Scientist: The target is a DUF3783 domain-containing protein from Eubacteriales: MKPTILLFNFTDKTRYNSVIKAILPLKIKIKKVDREDYLQPIGYLAGKKDIDPAVEKYEGPELADEMLLISDLTDMKLNQLLLSLKKSSVRIKLKAVLTQNNEKWNPIQLYEELIKEHEALNK

The starting minibinder is: NRIAILLEQIAELVEDFKDDYSEEFEKTGKDPEEVLREKAKKPGAVSVYAYRYRKLMKELEEELQ

Where do they meet?

Colleague: The binder's first helix runs past target K86, R91, H118 and L121. Its third helix and the preceding loop meet the target strand at K95 to V97 and nearby leucines. Every residue I mention from 70 upward is the target's. The structures and outcomes are all computed, not measured.

Scientist: In the first round, does E59N lose or gain affinity relative to the start?

Colleague: Neither, by prediction. E59, in the third helix, sits near the similarly negative target D75. Asparagine removes that charge and only grazes D75, so the repulsion probably costs little. The start remains the running best.

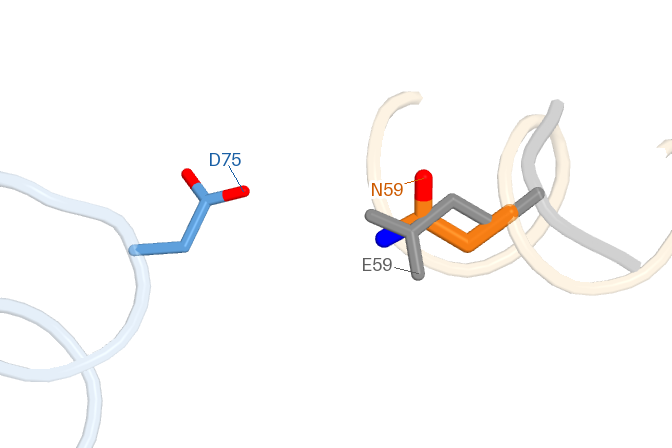
E59N beside target D75, with the old side chain gray, the new one orange and target residues blue. Dashes in these pictures mark polar contacts in a single prediction; a bond that most other predictions lack is treated as absent in the text.

Scientist: Is the V48Q variant going to bind worse?

Colleague: Yes, far worse in the prediction. V48, in the third helix, nestles among target I70, L78, L82, K95 and V97, and hydrogen-bonds to K95 backbone to backbone. The glutamine variant can't be placed reliably, but a polar amide plausibly suits this greasy pocket poorly.

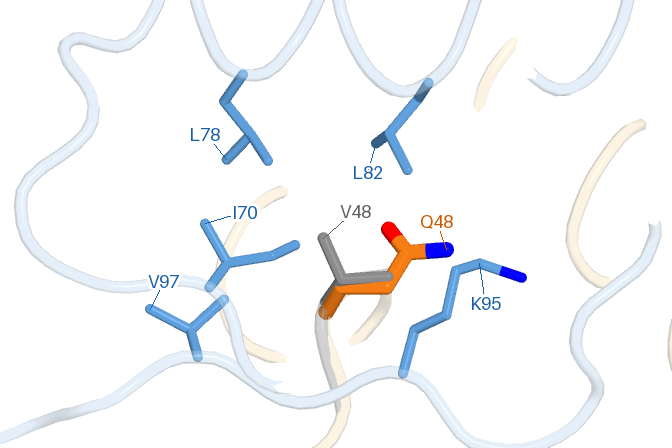
V48Q with target I70, L78, L82, K95 and V97.

Scientist: Explain what K39M does to binding.

Colleague: It enhances predicted binding and becomes the running best. The second-helix lysine hydrogen-bonds to the backbone of target E117, whereas methionine just brushes E117, H118 and A120. Elsewhere, binder F17 reaches L121 and D19 pairs with K86, while E24 leaves H118. The local contacts don't readily explain the gain.

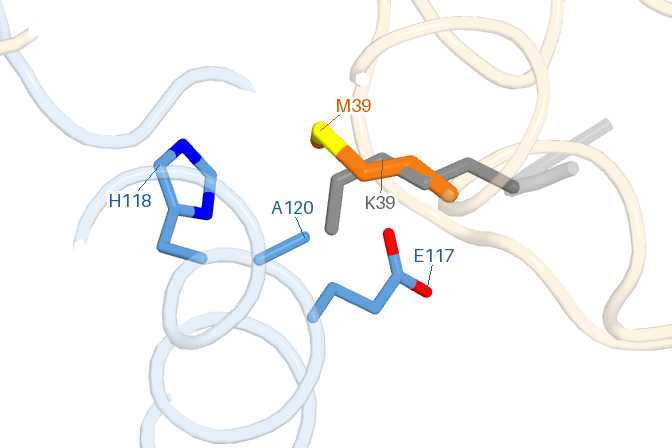
K39M with target E117, H118 and A120.

Scientist: Will Y21P let the binder engage more strongly?

Colleague: No, far less strongly, as modelled. Y21 lies against target K93, H118 and L121, hydrogen-bonding to H118 and the K93 backbone. Proline trades all that for contact with R91 and, lacking a backbone amide hydrogen, may also distort the first helix.

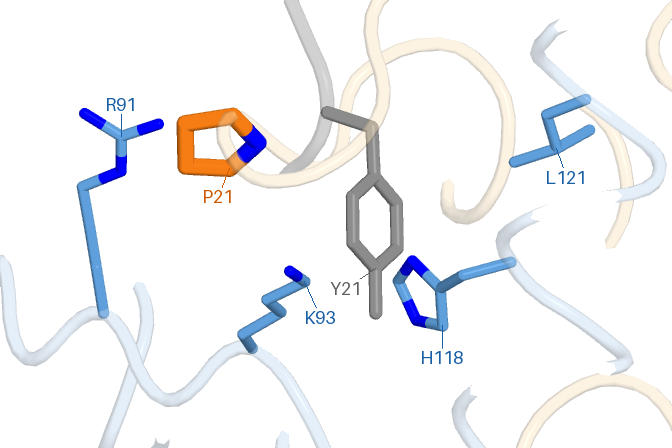
Y21P with target R91, K93, H118 and L121.

Scientist: Your verdict on V48Y: help, hindrance or neither?

Colleague: A predicted hindrance. Tyrosine keeps the backbone bond to target K95 and most of valine's neighbours, but loses I70. The ring may be too bulky to settle as valine does.

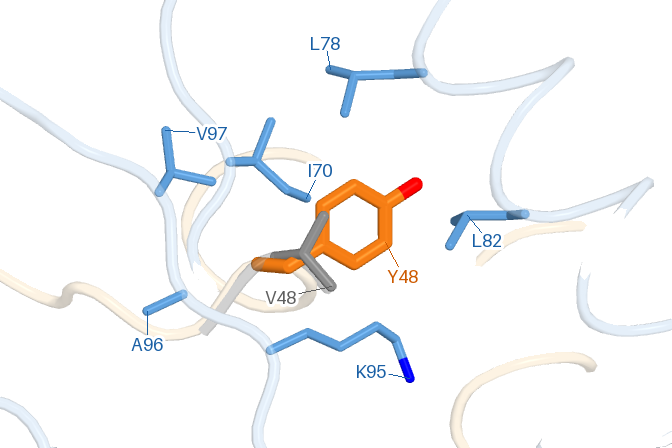
V48Y with target I70, L78, L82, K95 and V97.

Scientist: Is A50E something I'd regret ordering?

Colleague: Probably; computed binding gets worse. This third-helix alanine only skims target E117. Glutamate brings its own negative charge close to that residue, so repulsion is the likely cause.

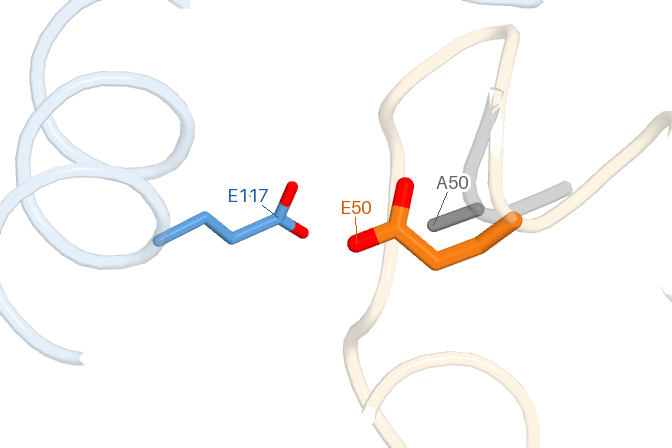
A50E with target E117.

Scientist: Does R52Y lose or gain affinity against the running best?

Colleague: Neither gain nor loss is expected. R52, in the third helix, leans on target L78 and hydrogen-bonds to N79. Tyrosine rests against D75, L78 and N79, perhaps making up for the lost bond. Arginine stays.

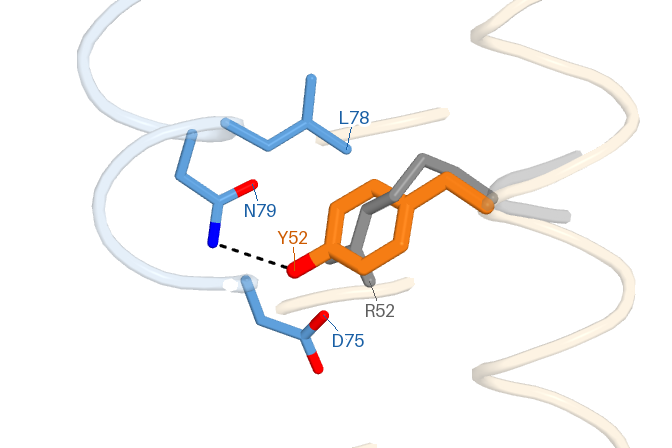
R52Y with target D75, L78 and N79.

Scientist: Is F25M going to bind worse?

Colleague: Yes, the prediction is worse. F25, in the first helix, presses against target L121, while methionine finds no lasting contact. A rigid ring seems to cover that leucine better than a flexible chain.

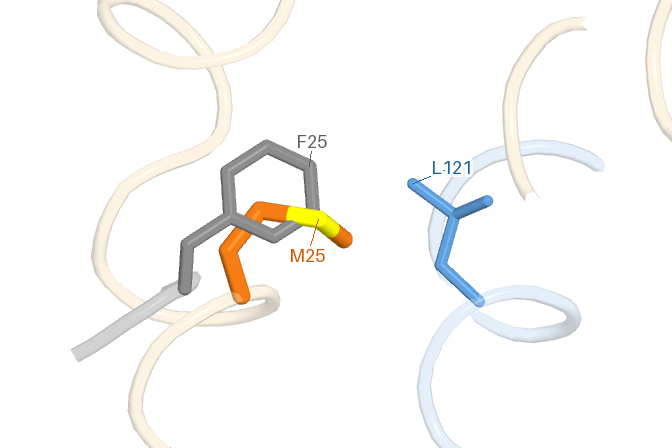
F25M with target L121.

Scientist: What does R52L do to binding?

Colleague: It leaves modelled binding about unchanged and isn't kept. Leucine still touches target L78 but drops the hydrogen bond to N79, suggesting that bond is dispensable.

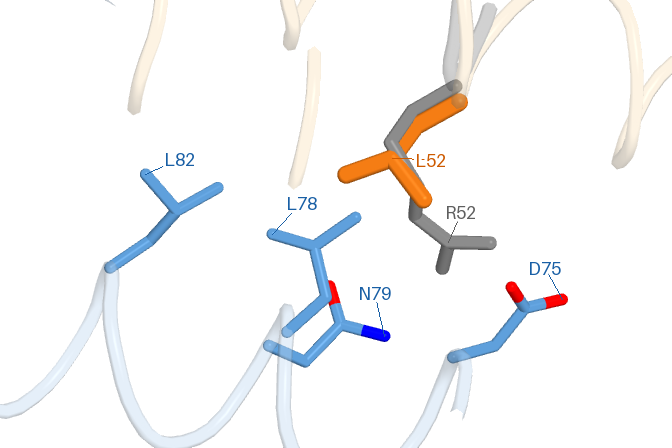
R52L with target D75, L78, N79 and L82.

Scientist: Will V48W make the binder engage more strongly?

Colleague: No, less strongly, by prediction. Tryptophan retains target L78, L82, V97 and the backbone bond, but no longer fits against I70 or K95. Binder R52 also loses L78 and N79. As with tyrosine, the pocket appears too small.

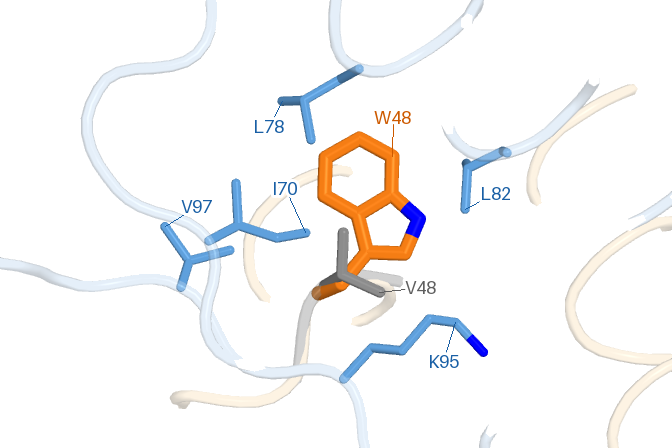
V48W with target I70, L78, L82, K95 and V97.

Scientist: Is R52H a help, a hindrance or neither?

Colleague: A hindrance, as computed. Histidine keeps target L78 and the N79 hydrogen bond and adds D75, so its own contacts don't explain the drop. Distant losses, including binder F25 against L121, might contribute.

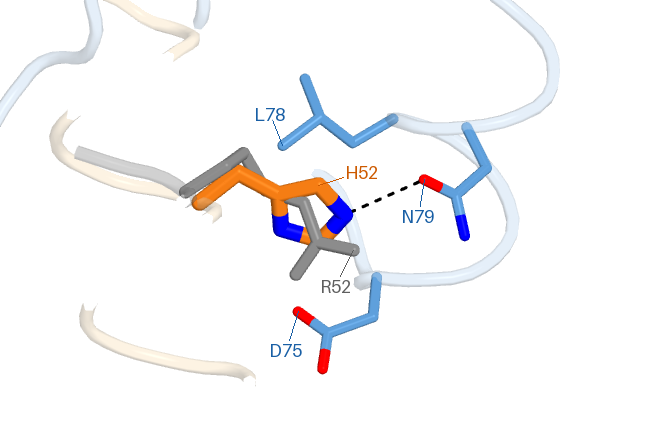
R52H with target D75, L78 and N79.

Scientist: Would I regret ordering R52V?

Colleague: Probably; predicted binding weakens. Valine keeps target L78 and loses N79, just as leucine does without penalty. The contacts hardly separate them, though valine's branching near the backbone may suit this stretch of helix less well.

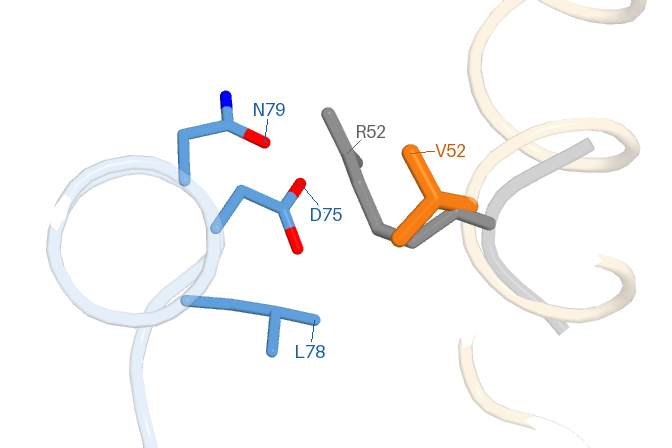
R52V with target D75, L78 and N79.

Scientist: In this round, does D19W lose or gain affinity?

Colleague: It gains predicted affinity and joins K39M in the running best. The first-helix aspartate forms a salt bridge with target K86. Tryptophan instead spreads across K86, S89 and R91, with its backbone hydrogen-bonding to R91. Lysine and arginine have long hydrocarbon stems, which probably give the broad ring a good resting surface.

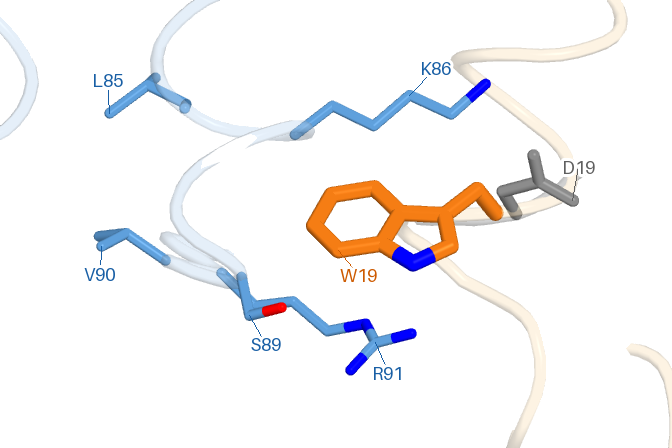
D19W with target L85, K86, S89, V90 and R91.

Scientist: With W19 in place, is R52Y going to bind worse?

Colleague: No, about equally, as modelled. Here arginine touches target D75 and L78 and forms a salt bridge with D75. Tyrosine touches both, adds N79 and hydrogen-bonds to the D75 backbone. It looks like an even trade, and arginine stays.

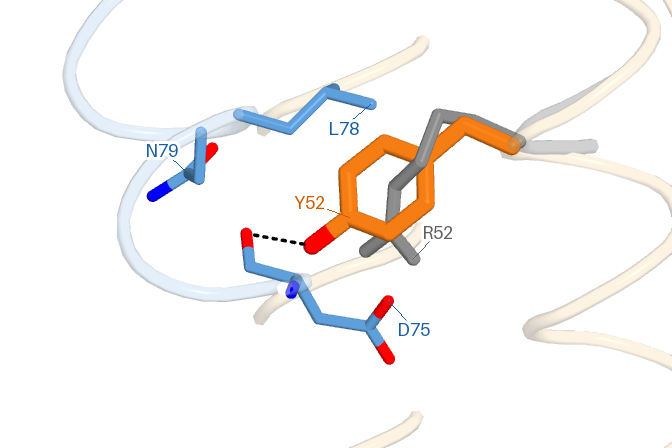
R52Y with target D75, L78 and N79.

Scientist: Explain what Y51W does.

Colleague: It leaves expected binding much the same. This third-helix tyrosine lies on target V97 and T99, while tryptophan keeps only V97. The larger ring offers no apparent advantage and isn't carried forward.

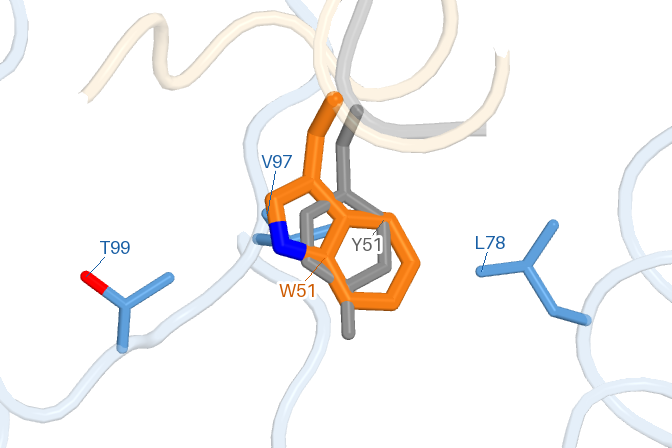
Y51W with target L78, V97 and T99.

Scientist: Will Y21M let the binder hold on more strongly?

Colleague: No, less strongly in the prediction. Methionine preserves contact with target K93, H118 and L121, but lacks tyrosine's hydrogen bonds to H118 and the K93 backbone. Together with proline, that suggests the position needs the ring, its hydroxyl or both.

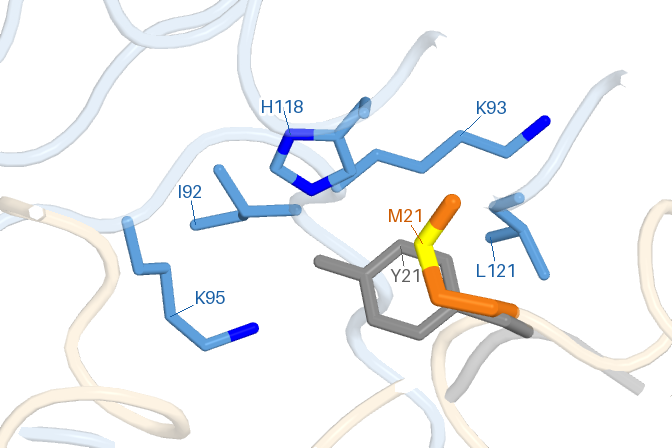
Y21M with target K93, K95, H118 and L121.

Scientist: What's your verdict on K42R?

Colleague: Neither help nor hindrance is predicted, so lysine stays. Both residues form a salt bridge from the binder's loop to target E113. Lysine sits near the positive K116, while arginine lies along K116 and E117, apparently to little effect.

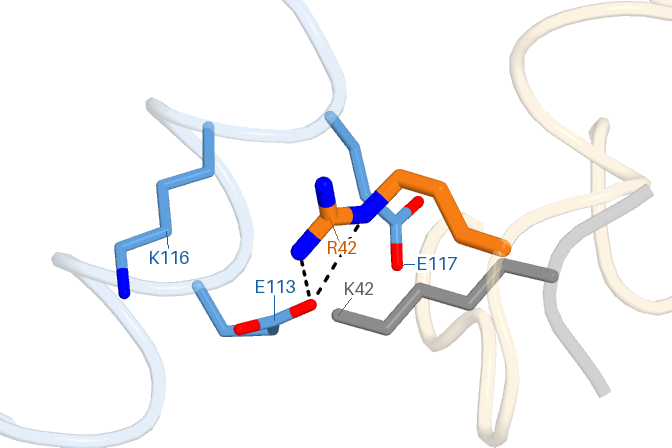
K42R with target E113, K116 and E117.

Scientist: Is S47D an order I'd regret?

Colleague: No, it improves predicted binding and is kept. This loop position retains its backbone hydrogen bond to target E117, and aspartate adds a bond to H118 as binder Y21 gives up its own. Binder Y49 also reaches L82. A carboxylate may be the better partner for that histidine.

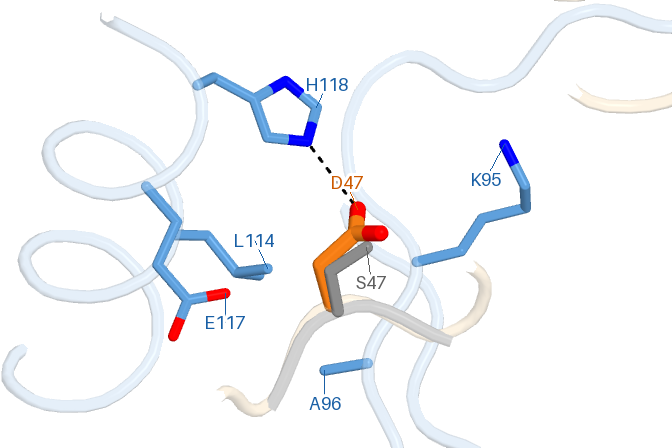
S47D with target K95, A96, L114, E117 and H118.

Scientist: Which design ranks best overall?

Colleague: The one combining K39M, D19W and S47D, predicted to bind far better than the start, with a confidently modelled interface: NRIAILLEQIAELVEDFKWDYSEEFEKTGKDPEEVLREMAKKPGAVDVYAYRYRKLMKELEEELQ

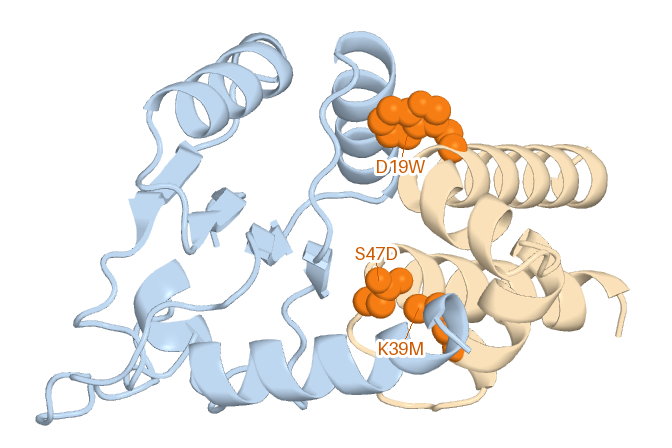
The final complex, with the target pale blue, the binder pale orange and the side chains changed by D19W, K39M and S47D as orange spheres.

Scientist: So what does this target want from a binder?

Colleague: The predictions favor a compact hydrophobic residue at binder 48, where valine fills the pocket around target I70, L78 and L82. Its backbone and that of V46 pair with the target strand. They also favor aromatics along the first helix: tryptophan at 19 across K86 and R91, tyrosine at 21 against K93 and L121, and phenylalanine at 25 on L121. Aspartate at 47 suits H118, and methionine is preferred to lysine at 39, for less clear reasons.

There is more freedom at 42, 51 and 59, at least for the edits tried, and 52 accepts arginine, leucine or tyrosine. The predictions argue against glutamine or large rings at 48, proline or methionine at 21, methionine at 25, histidine or valine at 52, and glutamate at 50 beside target E117.